# Fitting a minibinder to a bacterial N-acetyltransferase domain

How do you grip a surface where oily side chains sit among charges of both signs? Covering hydrocarbon is favorable, but a polar group stripped of water needs a new partner. That is the problem posed by this site, a patch of helix, strand and loop on a bacterial N-acetyltransferase domain-containing protein.

The target: MWRVASRAEDKLIEQMSLELFREDPGIAPVPAENIRRTLAKLRAEPLRGRAVVLELMGKVEGYAFLTSFWSNELGGEVCFIDEIFVMNSSRGQGHGRTLVQTLLTPNNLWPERPVAIELEVTPANIRARELYLELGFTPVKNAHMRIRF

The starting binder, 92 residues long: MSLKDLKKNKEFKKLVKEELKEVIKEAEEHPNPDLEEDEKELLAAFVNKDRELAIIIYRKGDLYEVDVNGESKPYKVSSEGLEKLVLKIVEQ

The predicted pose of the binder on its target:
Amino acid sequence: MWRVASRAEDKLIEQMSLELFREDPGIAPVPAENIRRTLAKLRAEPLRGRAVVLELMGKVEGYAFLTSFWSNELGGEVCFIDEIFVMNSSRGQGHGRTLVQTLLTPNNLWPERPVAIELEVTPANIRARELYLELGFTPVKNAHMRIRF
Amino acid sequence: MSLKDLKKNKEFKKLVKEELKEVIKEAEEHPNPDLEEDEKELLAAFVNKDRELAIIIYRKGDLYEVDVNGESKPYKVSSEGLEKLVLKIVEQ
């Protein structure tokens, strides 16, 4: 099941995150140092978010980053599923659905129930989009815009 | 170590032994010829949170690499030695 990661899993999460970006590359390669900085930051500031792992009786099959932001419009904290990765041998078994369903009920992954859960899905990933619609997600109306420094 | 902890270690060893056989079988049935010589492919990871033990298994070329808790010197073994090595680490 999904659980909050411990320090012992830092190297494993780094490797799974590198594999995620290898499978779904962005504009630029993600250096391993970014992942290490993220893990150190989340450990130092647990209110920012959590790393969680998918563990099946001692075998780790995936990870996710859950991050927090406050929404004045929604009147509370939003849990954002920033990254989610499941190893190839465990895909197609509903683990992504299970993560979302866990977050929708009282759980040990997130300290207080958020007012919303948000995530991003690539437009081409029809299967994932259909899953999230079935779970009750709706598309947001405003575009996301970024400037990098 | 309590009797409960000893039973959990035996269960973890049994899990690792059983799952490792499937990992090797899958890796040998699905070679990755596109993998560069200096690249490695993540195959499996076993974690015992109570022992703060993480064992990460990669394929690199014709060998397997075993990383324990992110130590700087991973073990390198052939498929014939992989199970014995990993189970020895679990027993420590």

Every structure and binding outcome here is computed, and none is measured. The starting binder has no reliably predicted placement on the target. Each candidate swaps residues in the best binder so far, the parent, and is compared with it.

## 1. Glu52 to Trp

Is predicted binding preserved when Glu52 becomes Trp? No, it is reduced. The swap puts a large ring on the binder's second strand, but neither version docks convincingly, so contacts cannot explain the drop.

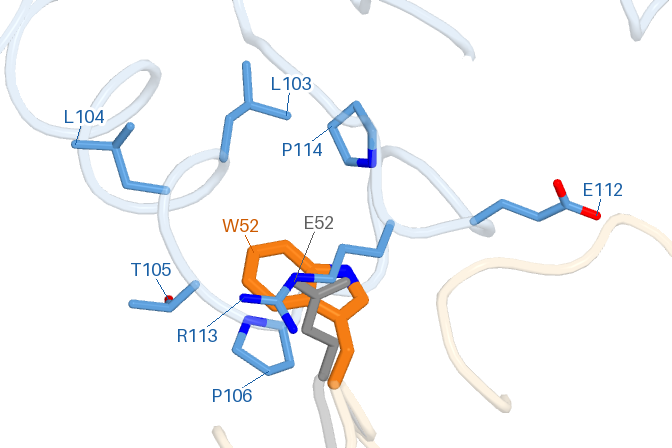
Glu52 to Trp near target Pro106, Glu112 and Arg113, with the old binder overlaid on the new pose, the old side chain gray, the new one orange and target residues blue. These views use one predicted model apiece and draw its polar contacts as dashes; the description keeps to bonds found in a majority of the models.

## 2. Glu39 to Met, Phe46 to Val

Is the candidate with Glu39 to Met and Phe46 to Val predicted to bind more strongly? No, it appears weaker. A loop loses a charge and the first strand loses a ring. Placement stays uncertain, and neither swap can be singled out.

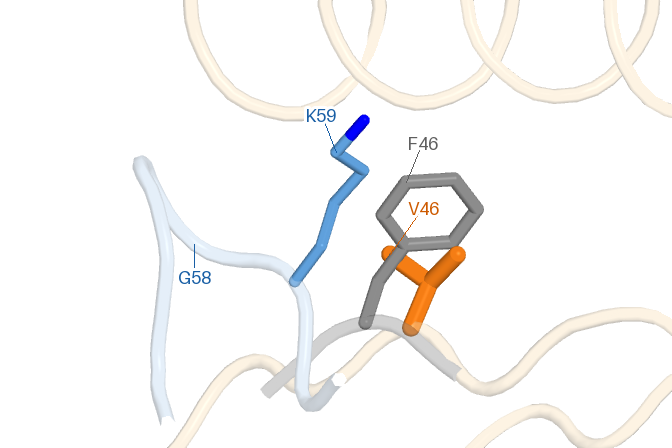
Phe46 to Val, with target Gly58 and Lys59.

## 3. Leu35 to Phe, Phe46 to Tyr

Which way do Leu35 to Phe and Phe46 to Tyr shift predicted affinity? Downward. The loop residue grows and the strand's ring gains a hydroxyl, but there is still no dependable interface to interpret.

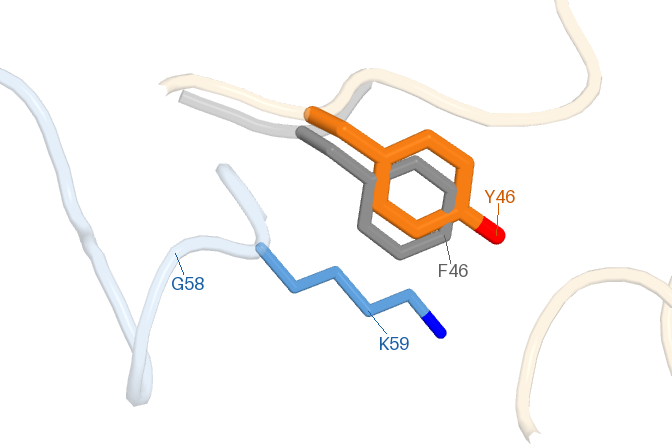
Phe46 to Tyr, with target Gly58 and Lys59.

## 4. Phe46 to Leu, Val47 to Leu

Do Phe46 to Leu and Val47 to Leu make a stronger binder? No, the prediction is weaker, again without a settled placement. All three candidates replacing Phe46 fare worse, though each carries a second swap.

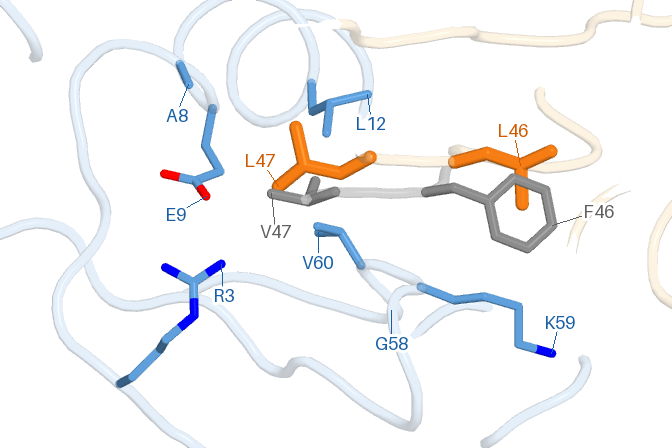
Phe46 to Leu and Val47 to Leu, with target Glu9, Leu12, Gly58, Lys59 and Val60.

## 5. Ile56 to Gln

Does predicted binding survive Ile56 to Gln? It is reduced. An amide replaces branched hydrocarbon on the second strand, and the docking remains too uncertain to say why that hurts.

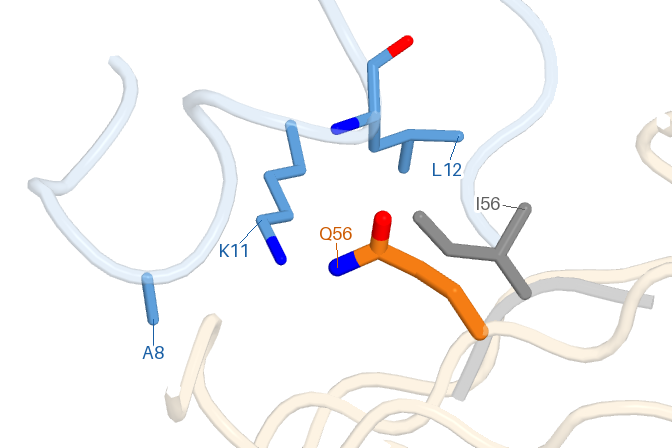
Ile56 to Gln, with target Ala8, Lys11 and Leu12.

## 6. Ala45 to Phe

Is Ala45 to Phe predicted to strengthen binding? No, it appears to weaken it. The extra bulk on the first strand brings no trustworthy contacts, and the starting binder remains the parent.

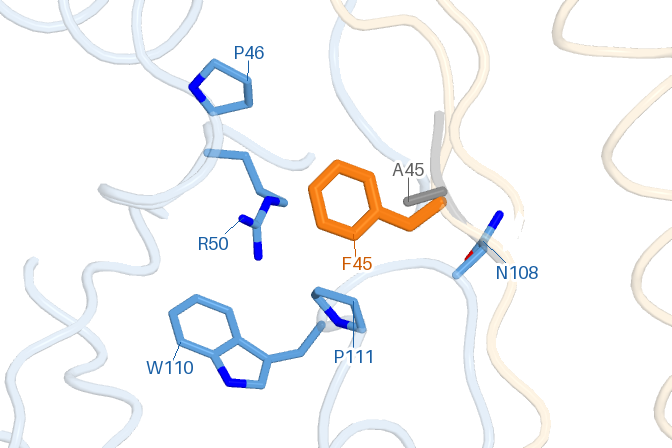
Ala45 to Phe near target Pro46, Arg50 and Trp110, with the old binder overlaid on the new pose.

## 7. Ala54 to Leu

In which direction does Ala54 to Leu move predicted affinity? Sharply upward. The binder now takes a definite position, with Leu54 on its second strand resting against Glu9 and Leu12 of a target helix. The longer side chain plausibly reaches nonpolar surface that a methyl group cannot; even glutamate offers some along its stem. This candidate becomes the parent.

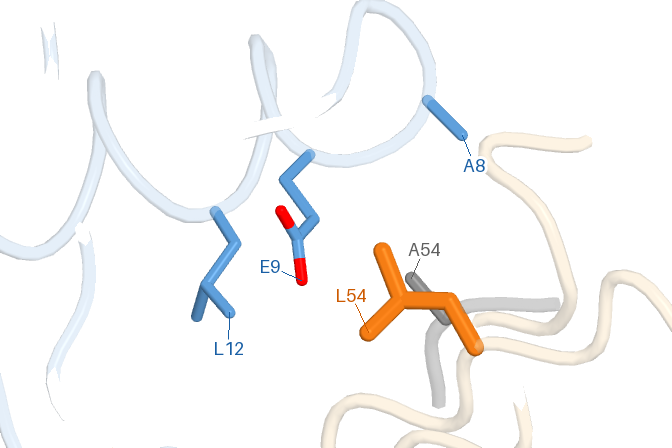
Ala54 to Leu, with target Ala8, Glu9 and Leu12.

## 8. Lys49 to His

Does Lys49 to His give a stronger binder? Yes, by prediction. The lysine, in a binder loop, holds its positive charge close to target Arg3. Histidine, mostly neutral, lies against target Arg3 and Glu55 and hydrogen-bonds to the latter. Relief of repulsion is a likely reason for the gain, which comes even though Leu54 loses contact with target Leu12. His49 is carried forward.

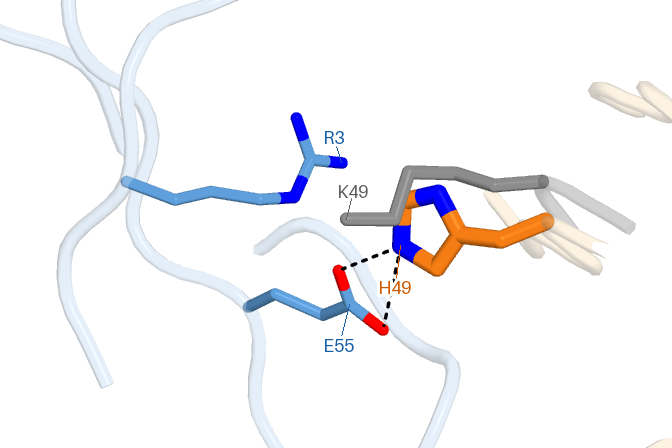
Lys49 to His, with target Arg3 and Glu55.

## 9. Val47 to His

Is predicted binding preserved with Val47 to His? Yes, essentially. Valine, on the first strand, nestles against target Glu55, Gly58 and Val60. Histidine trades those contacts for target Glu9, which it touches and hydrogen-bonds, while neighboring contacts rearrange. Both keep a backbone hydrogen bond to target Gly58, which may explain the tolerance. The parent keeps Val47.

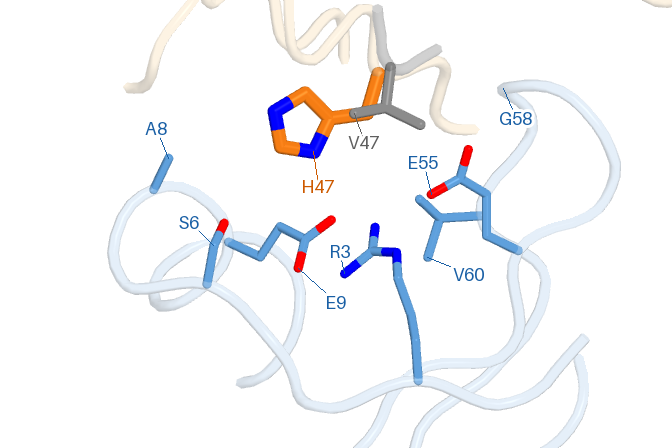
Val47 to His, with target Glu9, Glu55, Gly58 and Val60.

## 10. Leu42 to Lys

Is Leu42 to Lys expected to bind more strongly? No, it appears far weaker. Leucine, on the first strand, sits against target Leu12, Met16 and Met87, and its backbone hydrogen-bonds to target Glu19. With lysine the binder no longer docks reliably, probably because a charge is costly in such oily surroundings. Leu42 stays.

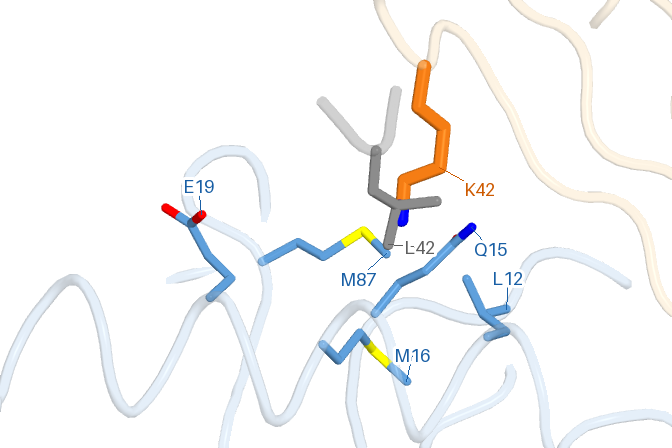
Leu42 to Lys, with target Leu12, Gln15, Met16, Glu19 and Met87.

## 11. Glu19 to Asn

Which way does the binder's Glu19 to Asn shift predicted affinity? Neither way, to speak of. On the first helix, glutamate forms a salt bridge with target Lys59; asparagine keeps the contact and hydrogen-bonds instead. A neutral partner seems sufficient, but with no gain the parent is unchanged.

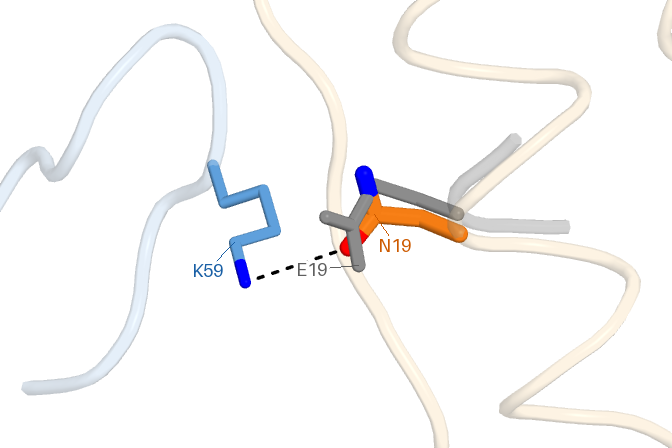
Glu19 to Asn, with target Lys59.

## 12. Val47 to Arg

Does Val47 to Arg make a stronger binder? No, it is predicted to bind about as well. Arginine retains valine's contacts with target Glu55 and Val60 and the backbone bond to target Gly58. It adds a salt bridge to target Glu9 but approaches target Arg3, so attraction and repulsion may cancel. Val47 stays.

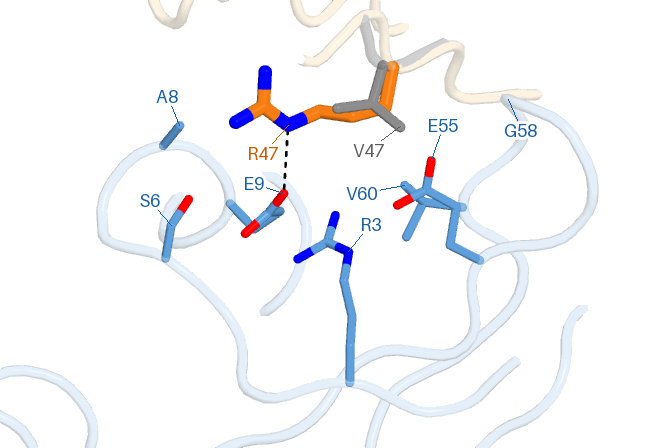
Val47 to Arg, with target Arg3, Glu9, Glu55, Gly58 and Val60.

## 13. Phe12 to Tyr, Ile56 to Asn

Is predicted binding preserved with Phe12 to Tyr and Ile56 to Asn? No, it is greatly reduced. On the first helix, Phe12 grazes target Gly58, whereas tyrosine makes no consistent contact. Asn56 still meets target Leu12, but presents an amide where isoleucine offers hydrocarbon. Binder Asp67 also loses its salt bridge to target Lys11, while binder Glu39 gains one to target Arg22.

A polar residue at 56 may suit this surface poorly, which would agree with the earlier glutamine result, but the paired swaps share the blame. Neither is kept.

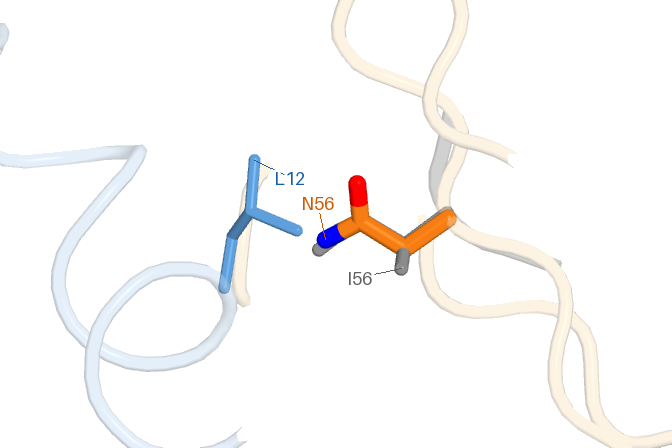
Ile56 to Asn, with target Leu12.

## 14. Leu15 to Phe, Gly70 to Asn

Are Leu15 to Phe and Gly70 to Asn predicted to strengthen binding? Yes, together they appear to. On the first helix, leucine reaches only target Gly58, while phenylalanine spreads across target Met57, Gly58 and Lys59. Glycine, having no side chain, leaves room for a flat ring.

In a binder loop, Gly70's backbone hydrogen bond to target Lys11 gives way to Asn70, which leans on that lysine and hydrogen-bonds to the backbone of target Ala8. Binder Glu71 loses its backbone bond to target Lys11, and binder Glu19 comes near the like-charged target Glu61. The credit cannot be divided, and both swaps enter the parent.

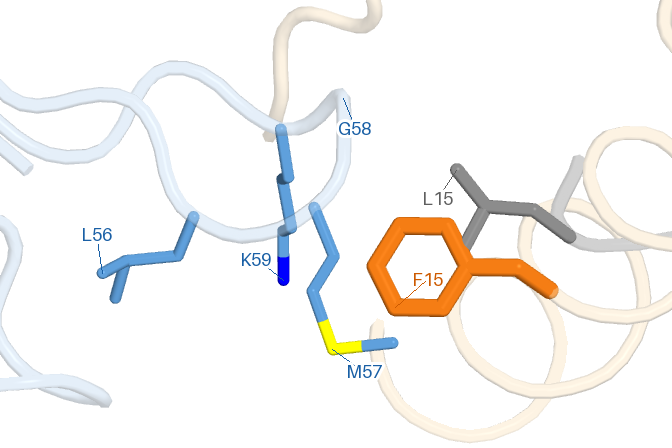
Leu15 to Phe, with target Leu56, Met57, Gly58 and Lys59.

## 15. Phe15 to Asp

Where does Phe15 to Asp take predicted affinity? Downward. In place of the ring's broad contact, the short carboxylate only brushes target Met57, and binder Leu42 loses touch with target Gln15. This suggests that nonpolar coverage matters here, though it does not test phenylalanine against leucine. Phe15 stays.

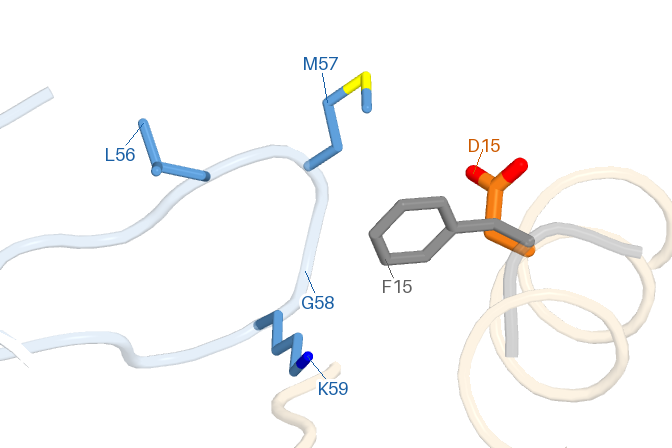
Phe15 to Asp, with target Leu56, Met57, Gly58 and Lys59.

## 16. His49 to Gln

Is the His49 to Gln candidate a stronger binder? No, the prediction is about level. Glutamine still lies against target Arg3 but loses the contact and hydrogen bond with target Glu55. That bond therefore looks dispensable, and histidine's advantage over lysine may lie mostly in shedding the charge. The parent keeps His49.

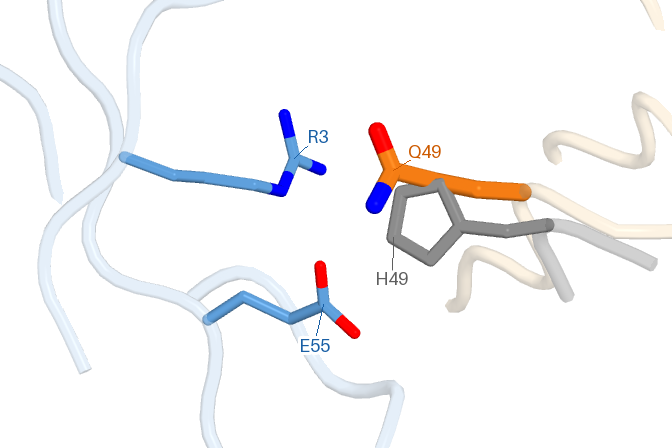
His49 to Gln, with target Arg3 and Glu55.

## 17. His49 to Asn, Asn70 to Gly

Is predicted binding preserved with His49 to Asn and Asn70 to Gly? No, it is reduced. Asparagine, shorter than glutamine, only skims target Arg3 and Glu55. Gly70 gives up the hydrogen bond to target Ala8 and scarcely reaches target Lys11. Either loss could be responsible, and neither swap is kept.

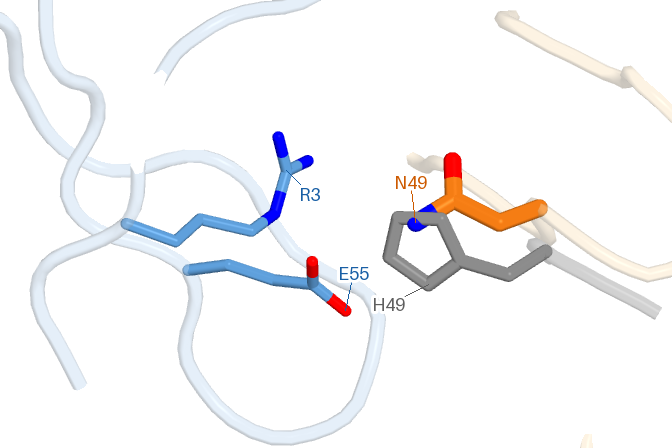
His49 to Asn, with target Arg3 and Glu55.

## What does this target want?

The best design is candidate 14, carrying Leu15 to Phe, Lys49 to His, Ala54 to Leu and Gly70 to Asn. It is predicted to bind far better than the start, with a confidently modelled interface.

Its sequence: MSLKDLKKNKEFKKFVKEELKEVIKEAEEHPNPDLEEDEKELLAAFVNHDRELLIIIYRKGDLYEVDVNNESKPYKVSSEGLEKLVLKIVEQ

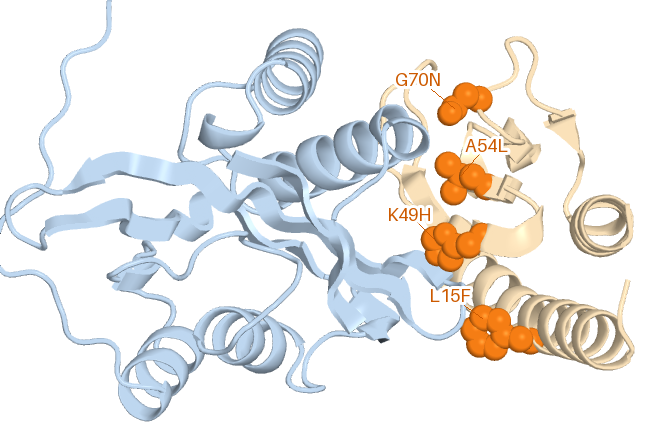
The final complex, with the target pale blue, the binder pale orange and side chains that differ from the start shown as orange spheres.

The predictions favor hydrocarbon against the target's helical face. Binder Leu54 settles against target Ala8 and Glu9, Ile56 against target Leu12, and Leu42 against target Leu12, Gln15, Met16 and Met87. Alongside, the backbones of binder Ala45 and Val47 hydrogen-bond to target Val60 and Gly58, while the ring of binder Phe15 covers target Met57 through Lys59.

Around these they favor an uncharged polar residue at binder position 49, histidine or glutamine, long enough to reach target Arg3. Binder Asp67 and Asn70 engage target Lys11, though their separate contributions are untested. There is latitude at binder position 47, which accepts valine, histidine or arginine, and at 19, which accepts glutamate or asparagine.

The predictions disfavor lysine at binder positions 42 and 49, aspartate at 15, a return to alanine at 54 and, less certainly, an amide at 56.